# Design review: a minibinder for a Ruminococcus PadR regulator

The target is a PadR family transcriptional regulator from Ruminococcus.

Target sequence: MTTTCSCTGKNMDRLLQPAILMILCDHDMHGFLLLQHLSESPMFTGTYPDPTGLYRYLKKMEQNGLLTSRKQEQEGAPSKTVYHITEEGRHCLKQWEETLADYEQRLHDFLECIREKL

Starting binder: MKILGMDVERMEIYMDGETLVINIALIAKDDKEMEFNMSNIEILVDIAEKIPYLELNVTQRKQ

Predicted structure:
Amino acid sequence: MTTTCSCTGKNMDRLLQPAILMILCDHDMHGFLLLQHLSESPMFTGTYPDPTGLYRYLKKMEQNGLLTSRKQEQEGAPSKTVYHITEEGRHCLKQWEETLADYEQRLHDFLECIREKL
Amino acid sequence: MKILGMDVERMEIYMDGETLVINIALIAKDDKEMEFNMSNIEILVDIAEKIPYLELNVTQRKQ
């Protein structure tokens, strides 16, 4: 498909970082469980995060100090990686709340403008 | 076909410029097997990241 309209909202994956932080606020999780929670998130309806992309993204978040991780042993397989949100990660999520709240208001105003033209 | 005990449904290997791209699509019978495979996927990604000009992408789906 060489021609697309952005009206479907396909660029919503920019919210992956706050989604990961939000999910980890409740419980530490290994990558597969985290992937399942992301796939059930309203922001990712109709698309699944790629396992390799998610793993690379989580490593980057850890490098930036938003997460830490540890290895958990499992029988007959390599250790799984369990992720923990850091205090810096929680602060980052608070900043995301403020950013998203501002954007929500702007979208509301813009949607009203669009409705006036329909 | 199996890689590290994981069932491979499809594998593509091609060059994108100077980058060798390897795409692996795994198939798993249930969530337990998908969780099990995730640990091996992480190892493959870690190895691939140490190899210059190599891009590895692994996906999986439930049967």

All structures and effects described here are predictions, and none rests on measured binding.

Step 1. The binder receives aspartate in place of Met34, phenylalanine in place of Glu35 and serine in place of Glu42. The variant is far inferior by the score and cannot be placed reliably on the target. In the parent, Met34 and Glu35 lie against target Phe32, Glu35 pairs with target Lys80, and Glu42 hydrogen-bonds to target Thr81. Losing a hydrophobic contact and both glutamates probably costs too much.

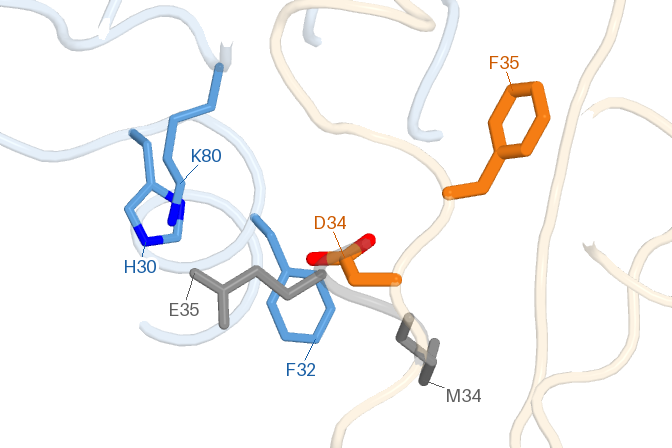
Phenylalanine in place of Glu35 and aspartate in place of Met34, overlaid on the parent's pose near target His30, Phe32 and Lys80, with old side chains gray, new ones orange and target residues blue. Here and below, any dashes link polar atoms that lie close in one sampled model; only those that persist from model to model count as bonds in the text.

Step 2. Alanine in place of Ser39, leucine in place of Ile41 and arginine in place of Glu49 are predicted to weaken binding greatly. No dependable pose emerges. Alanine lacks the hydroxyl for Ser39's hydrogen bonds to target Gln74 and the Pro78 backbone, and arginine may repel target Arg56 and Lys59, the salt-bridge partners of Glu49.

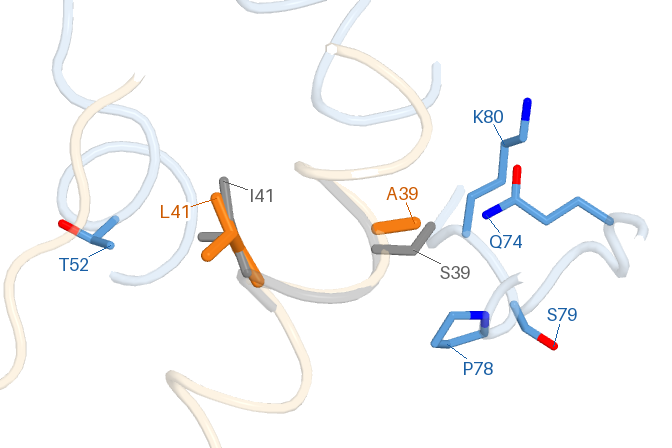
Alanine in place of Ser39 and leucine in place of Ile41, overlaid on the parent's pose near target Thr52, Gln74 and Pro78.

Step 3. With alanine in place of Ser39, arginine in place of Glu42 and valine in place of Asn57, the design is far inferior by the score. Its placement is uncertain. Asn57 only grazes the target, so the likelier causes are the missing hydroxyl and the charge reversal beside target Tyr55 and Thr81.

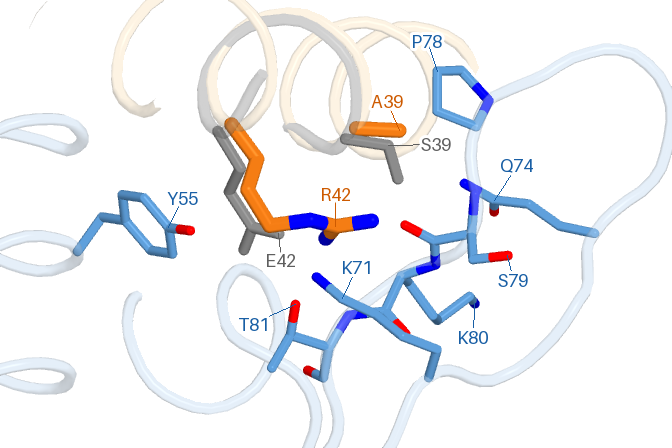
Alanine in place of Ser39 and arginine in place of Glu42, overlaid on the parent's pose near target Tyr55, Gln74 and Thr81.

Step 4. Tyrosine in place of Phe36, aspartate in place of Ser39 and valine in place of Asn40 are predicted to strengthen binding greatly, and this variant becomes the parent. All three sit on the binder's helix, facing a target loop. Tyr36 extends its contact from target Ala77 to Pro78, which Val40 also touches. Asp39 gives up a hydrogen bond to that proline's backbone, keeps the one to target Gln74 and adds a salt bridge to target Lys80. Binder Met38 gains contacts with target Gly31, Leu35 and Tyr55, though some hydrogen bonds elsewhere disappear. Charge pairing and closer packing plausibly both help, but their shares cannot be separated.

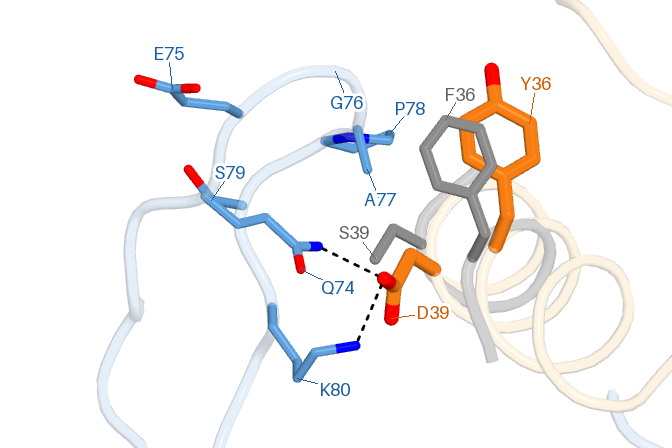
Aspartate in place of Ser39 and tyrosine in place of Phe36, with target Gln74, Ala77, Pro78 and Lys80.

Step 5. Histidine in place of Tyr36, glutamate in place of Asp39 and isoleucine in place of Glu42 leave the design far inferior by the score. His36 loses target Ala77. The longer Glu39 bonds to target Thr81, abandoning the Gln74 bond and Lys80 salt bridge, while Ile42 cannot make Glu42's hydrogen bonds to target Thr81 and Tyr83. Reach may matter as well as charge at position 39.

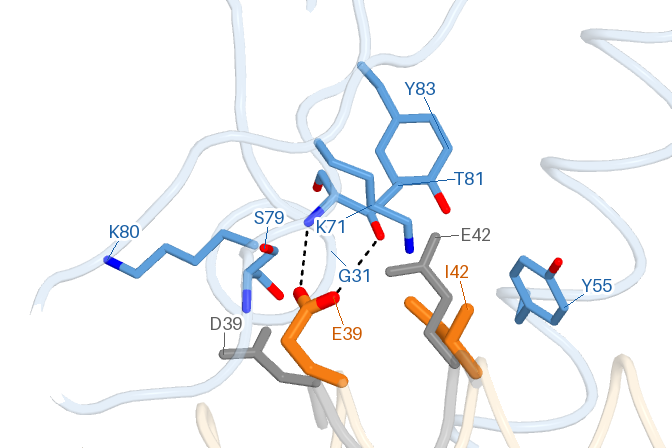
Glutamate in place of Asp39 and isoleucine in place of Glu42, with target Tyr55, Lys80, Thr81 and Tyr83.

Step 6. Binding is predicted to weaken sharply with valine in place of Glu35, leucine in place of Ile43 and glutamate in place of Asp46. The model finds no convincing arrangement. Valine cannot form Glu35's salt bridge to target Lys80, and leucine may fit target Pro78 differently. Asp46 only brushes target Lys59 in the parent.

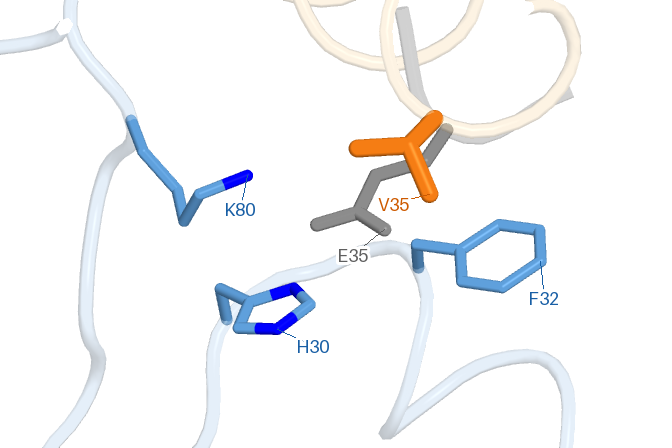
Valine in place of Glu35, with target His30, Phe32 and Lys80.

Step 7. Valine in place of Met34, leucine in place of Glu42 and serine in place of Asn57 make a far inferior design by the score. Val34 still meets target Phe32, and position 57 stays peripheral. Leu42 rests against target Tyr55 and Thr81 but loses the hydrogen bonds to Thr81 and Tyr83, suggesting that packing alone is insufficient there. Binder Tyr36 and Val40 also lose loop contacts.

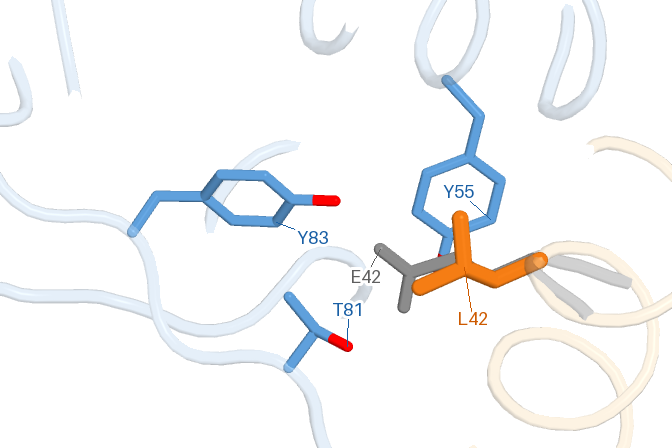
Leucine in place of Glu42, with target Tyr55, Thr81 and Tyr83.

Step 8. The binder takes asparagine in place of Asp31, leucine in place of Asp39 and asparagine in place of Glu42. Predicted binding weakens greatly, and the pose becomes unreliable. Three negative charges leave the helix at once, including Asp39's, which pairs with target Lys80. Any of them could matter.

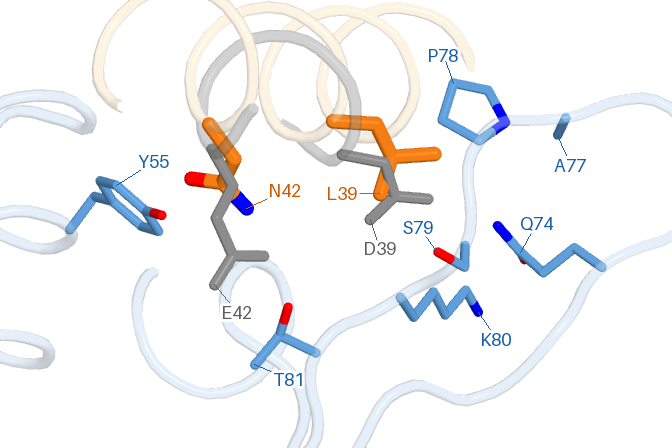
Leucine in place of Asp39 and asparagine in place of Glu42, with target Tyr55, Gln74, Lys80 and Thr81.

Step 9. Asparagine in place of Glu35, glutamine in place of Ile41 and glutamine in place of Glu49 prove far inferior by the score. No clear binding mode remains. Neutral amides cannot reproduce the salt bridges to target Lys80 and Arg56, and polar Gln41 probably suits the rings of target Pro51 and Tyr55 less well than isoleucine.

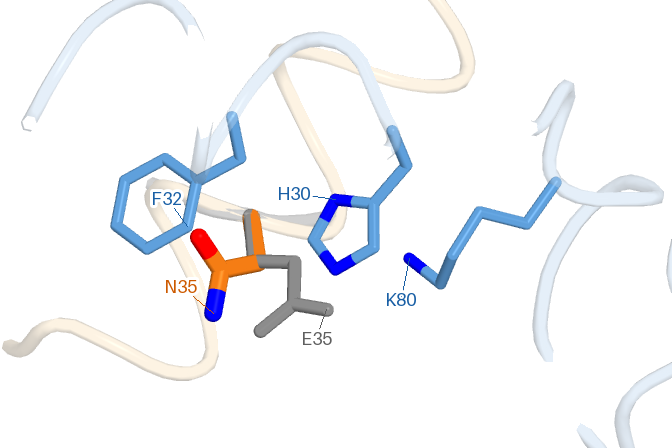
Asparagine in place of Glu35, overlaid on the parent's pose near target His30, Phe32 and Lys80.

Step 10. With aspartate in place of Glu35, asparagine in place of Tyr53 and methionine in place of Gln60, binding is predicted to strengthen, and these mutations are carried forward. The shorter Asp35 leaves target His30 but keeps Phe32 and the Lys80 salt bridge. Neither Asn53, in a loop, nor Met60, on a strand, touches the target steadily. Elsewhere, binder Asp31 bonds to target Gln36, binder Met34 reaches target Tyr48 and binder Asp46 pairs with target Lys59. A small resettling may explain the gain, but no single mutation can be credited.

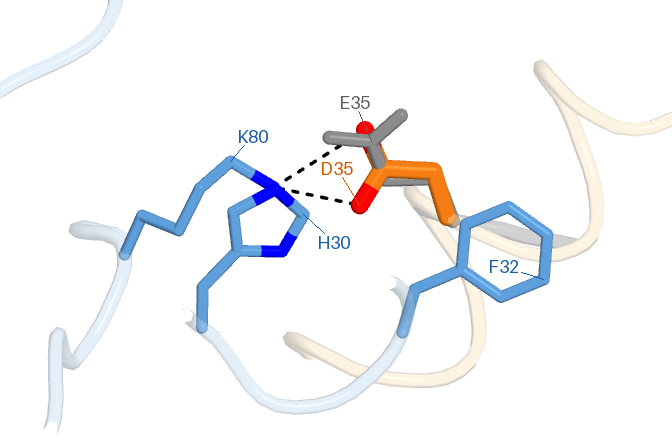
Aspartate in place of Glu35, with target His30, Phe32 and Lys80.

Step 11. Glutamate in place of Asp31, histidine in place of Met38 and leucine in place of Ile43 are far inferior by the score. Glu31 keeps the bond to target Gln36 but leaves Phe32, while Leu43 still touches target Pro78. His38 hydrogen-bonds to target Tyr55 but loses methionine's packing against Gly31, Leu35 and Tyr55. A rigid, polar ring probably fills this pocket less well.

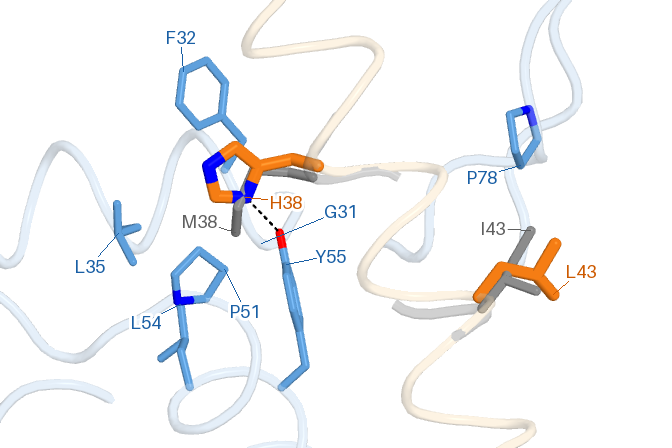
Histidine in place of Met38 and leucine in place of Ile43, with target Gly31, Phe32, Leu35, Tyr55 and Pro78.

Step 12. Lysine in place of Asp35, alanine in place of Glu49 and aspartate in place of Asn57 are predicted to weaken binding substantially. Lys35 finds a hydrogen bond to target Gln74 but brings positive charge beside target Lys80, which also loses its pairing with binder Asp39. Ala49 gives up target Arg56, and Asp57 sits near target Asp50. Mismatched charge is the likely common cause.

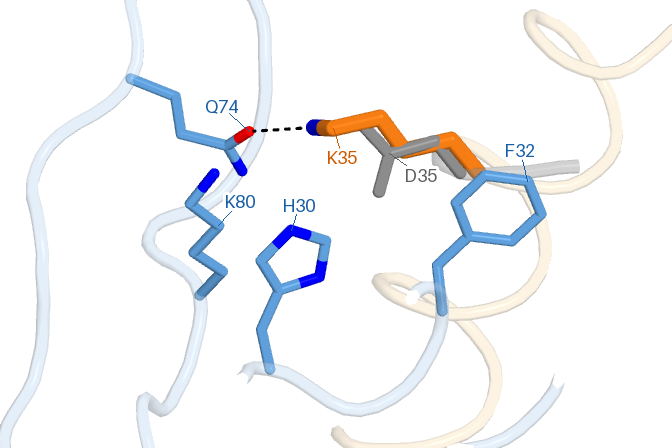
Lysine in place of Asp35, with target Phe32, Gln74 and Lys80.

Step 13. Given phenylalanine in place of Asp39, leucine in place of Ile41 and tyrosine in place of Val58, the binder is far inferior by the score. It has no trustworthy pose. Phenylalanine cannot replace Asp39's polar links to target Gln74 and Lys80, and a bulky Tyr58 might disturb that position's backbone bond to target Thr52.

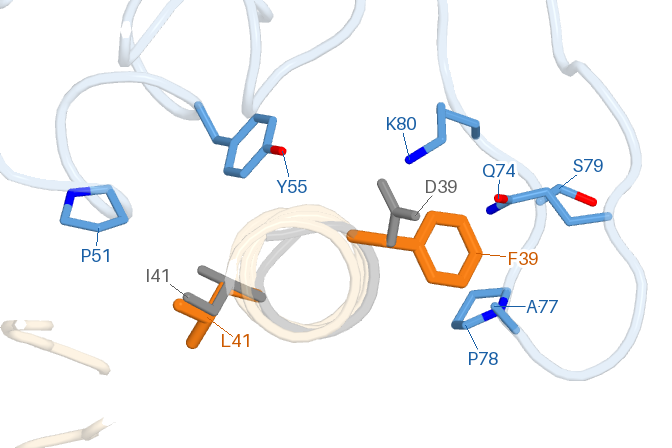
Phenylalanine in place of Asp39 and leucine in place of Ile41, overlaid on the parent's pose near target Pro51, Tyr55, Gln74 and Lys80.

Step 14. Tyrosine in place of Val45, tyrosine in place of Leu56 and arginine in place of Val58 greatly weaken predicted binding. The complex is poorly defined. In the parent, Val45 sits against target Thr52 and Tyr55, while strand residues Leu56 and Val58 make backbone hydrogen bonds to target Arg56 and Thr52. Larger side chains may crowd this close approach.

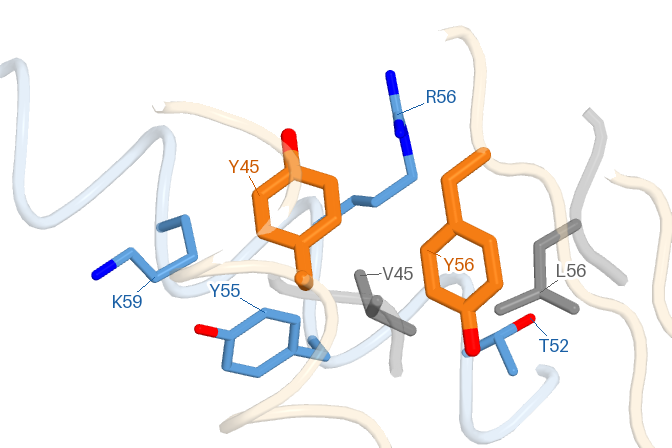
Tyrosine in place of Val45 and of Leu56, with target Thr52, Tyr55, Arg56 and Lys59.

Step 15. With arginine in place of Lys2, arginine in place of Met15 and aspartate in place of Glu42, the design is about level by the score, so the parent stays. Neither arginine makes lasting contact with the target. Asp42 keeps target Tyr55 and the Thr81 hydrogen bond, and trades the Tyr83 bond for a salt bridge to target Lys59. Either acid appears acceptable here.

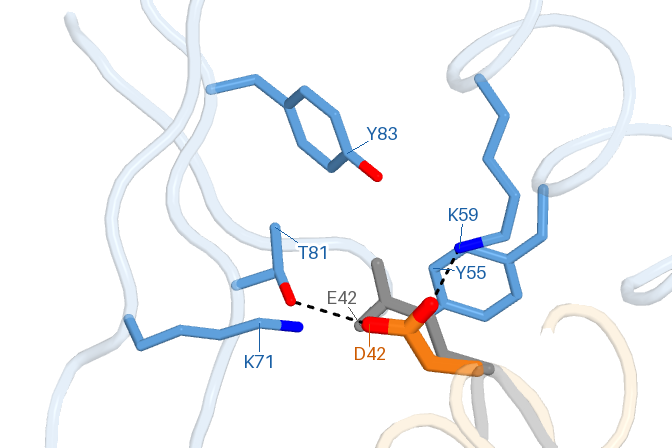
Aspartate in place of Glu42, with target Tyr55, Lys59, Thr81 and Tyr83.

Step 16. A large weakening of binding is predicted for lysine in place of Met38, glutamine in place of Glu42 and aspartate in place of Glu49. The binder's position is left in doubt. Lysine would put a charge into methionine's largely hydrophobic pocket, glutamine removes the acid beside target Thr81, and aspartate may fall short of target Arg56.

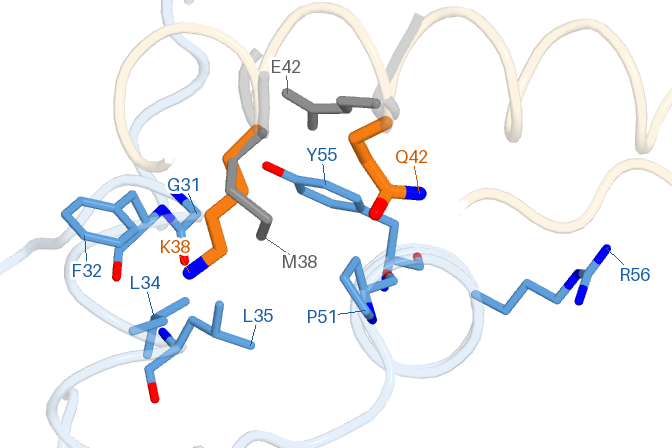
Lysine in place of Met38 and glutamine in place of Glu42, overlaid on the parent's pose near target Phe32, Leu35, Pro51 and Tyr55.

The best design comes from step 10 and also carries the mutations of step 4. It is far superior to the start by the score, and its interface is predicted with confidence.

Final binder: MKILGMDVERMEIYMDGETLVINIALIAKDDKEMDYNMDVIEILVDIAEKIPNLELNVTMRKQ

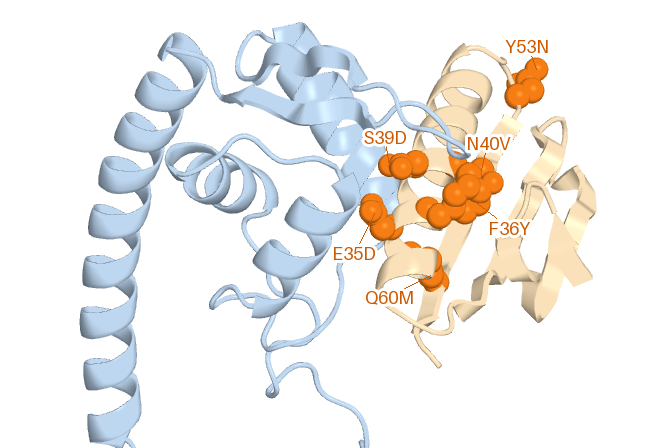
The final complex, with the target pale blue, the binder pale orange and side chains that differ from the start as orange spheres.

The predictions favor a binder helix with a hydrophobic center flanked by acids, though every step combines mutations, so each preference is an inference. Met38 lies among target Gly31, Phe32, Leu35, Pro51 and Tyr55, supported by binder Met34, Ile41 and a compact Val45. Binder Tyr36, Val40 and Ile43 cover target Pro78. Among the acids, the models favor aspartate at 35 and 39 for target Lys80, glutamate or aspartate at 42 for target Thr81, and Glu49 for target Arg56. Binder Asp31 and Asp46 add links to target Gln36 and Lys59. The changes to avoid are neutralizing or reversing these acids, putting a polar or charged residue at 38, and adding bulk at 45 or at 56 and 58, where the binder's backbone bonds to the target.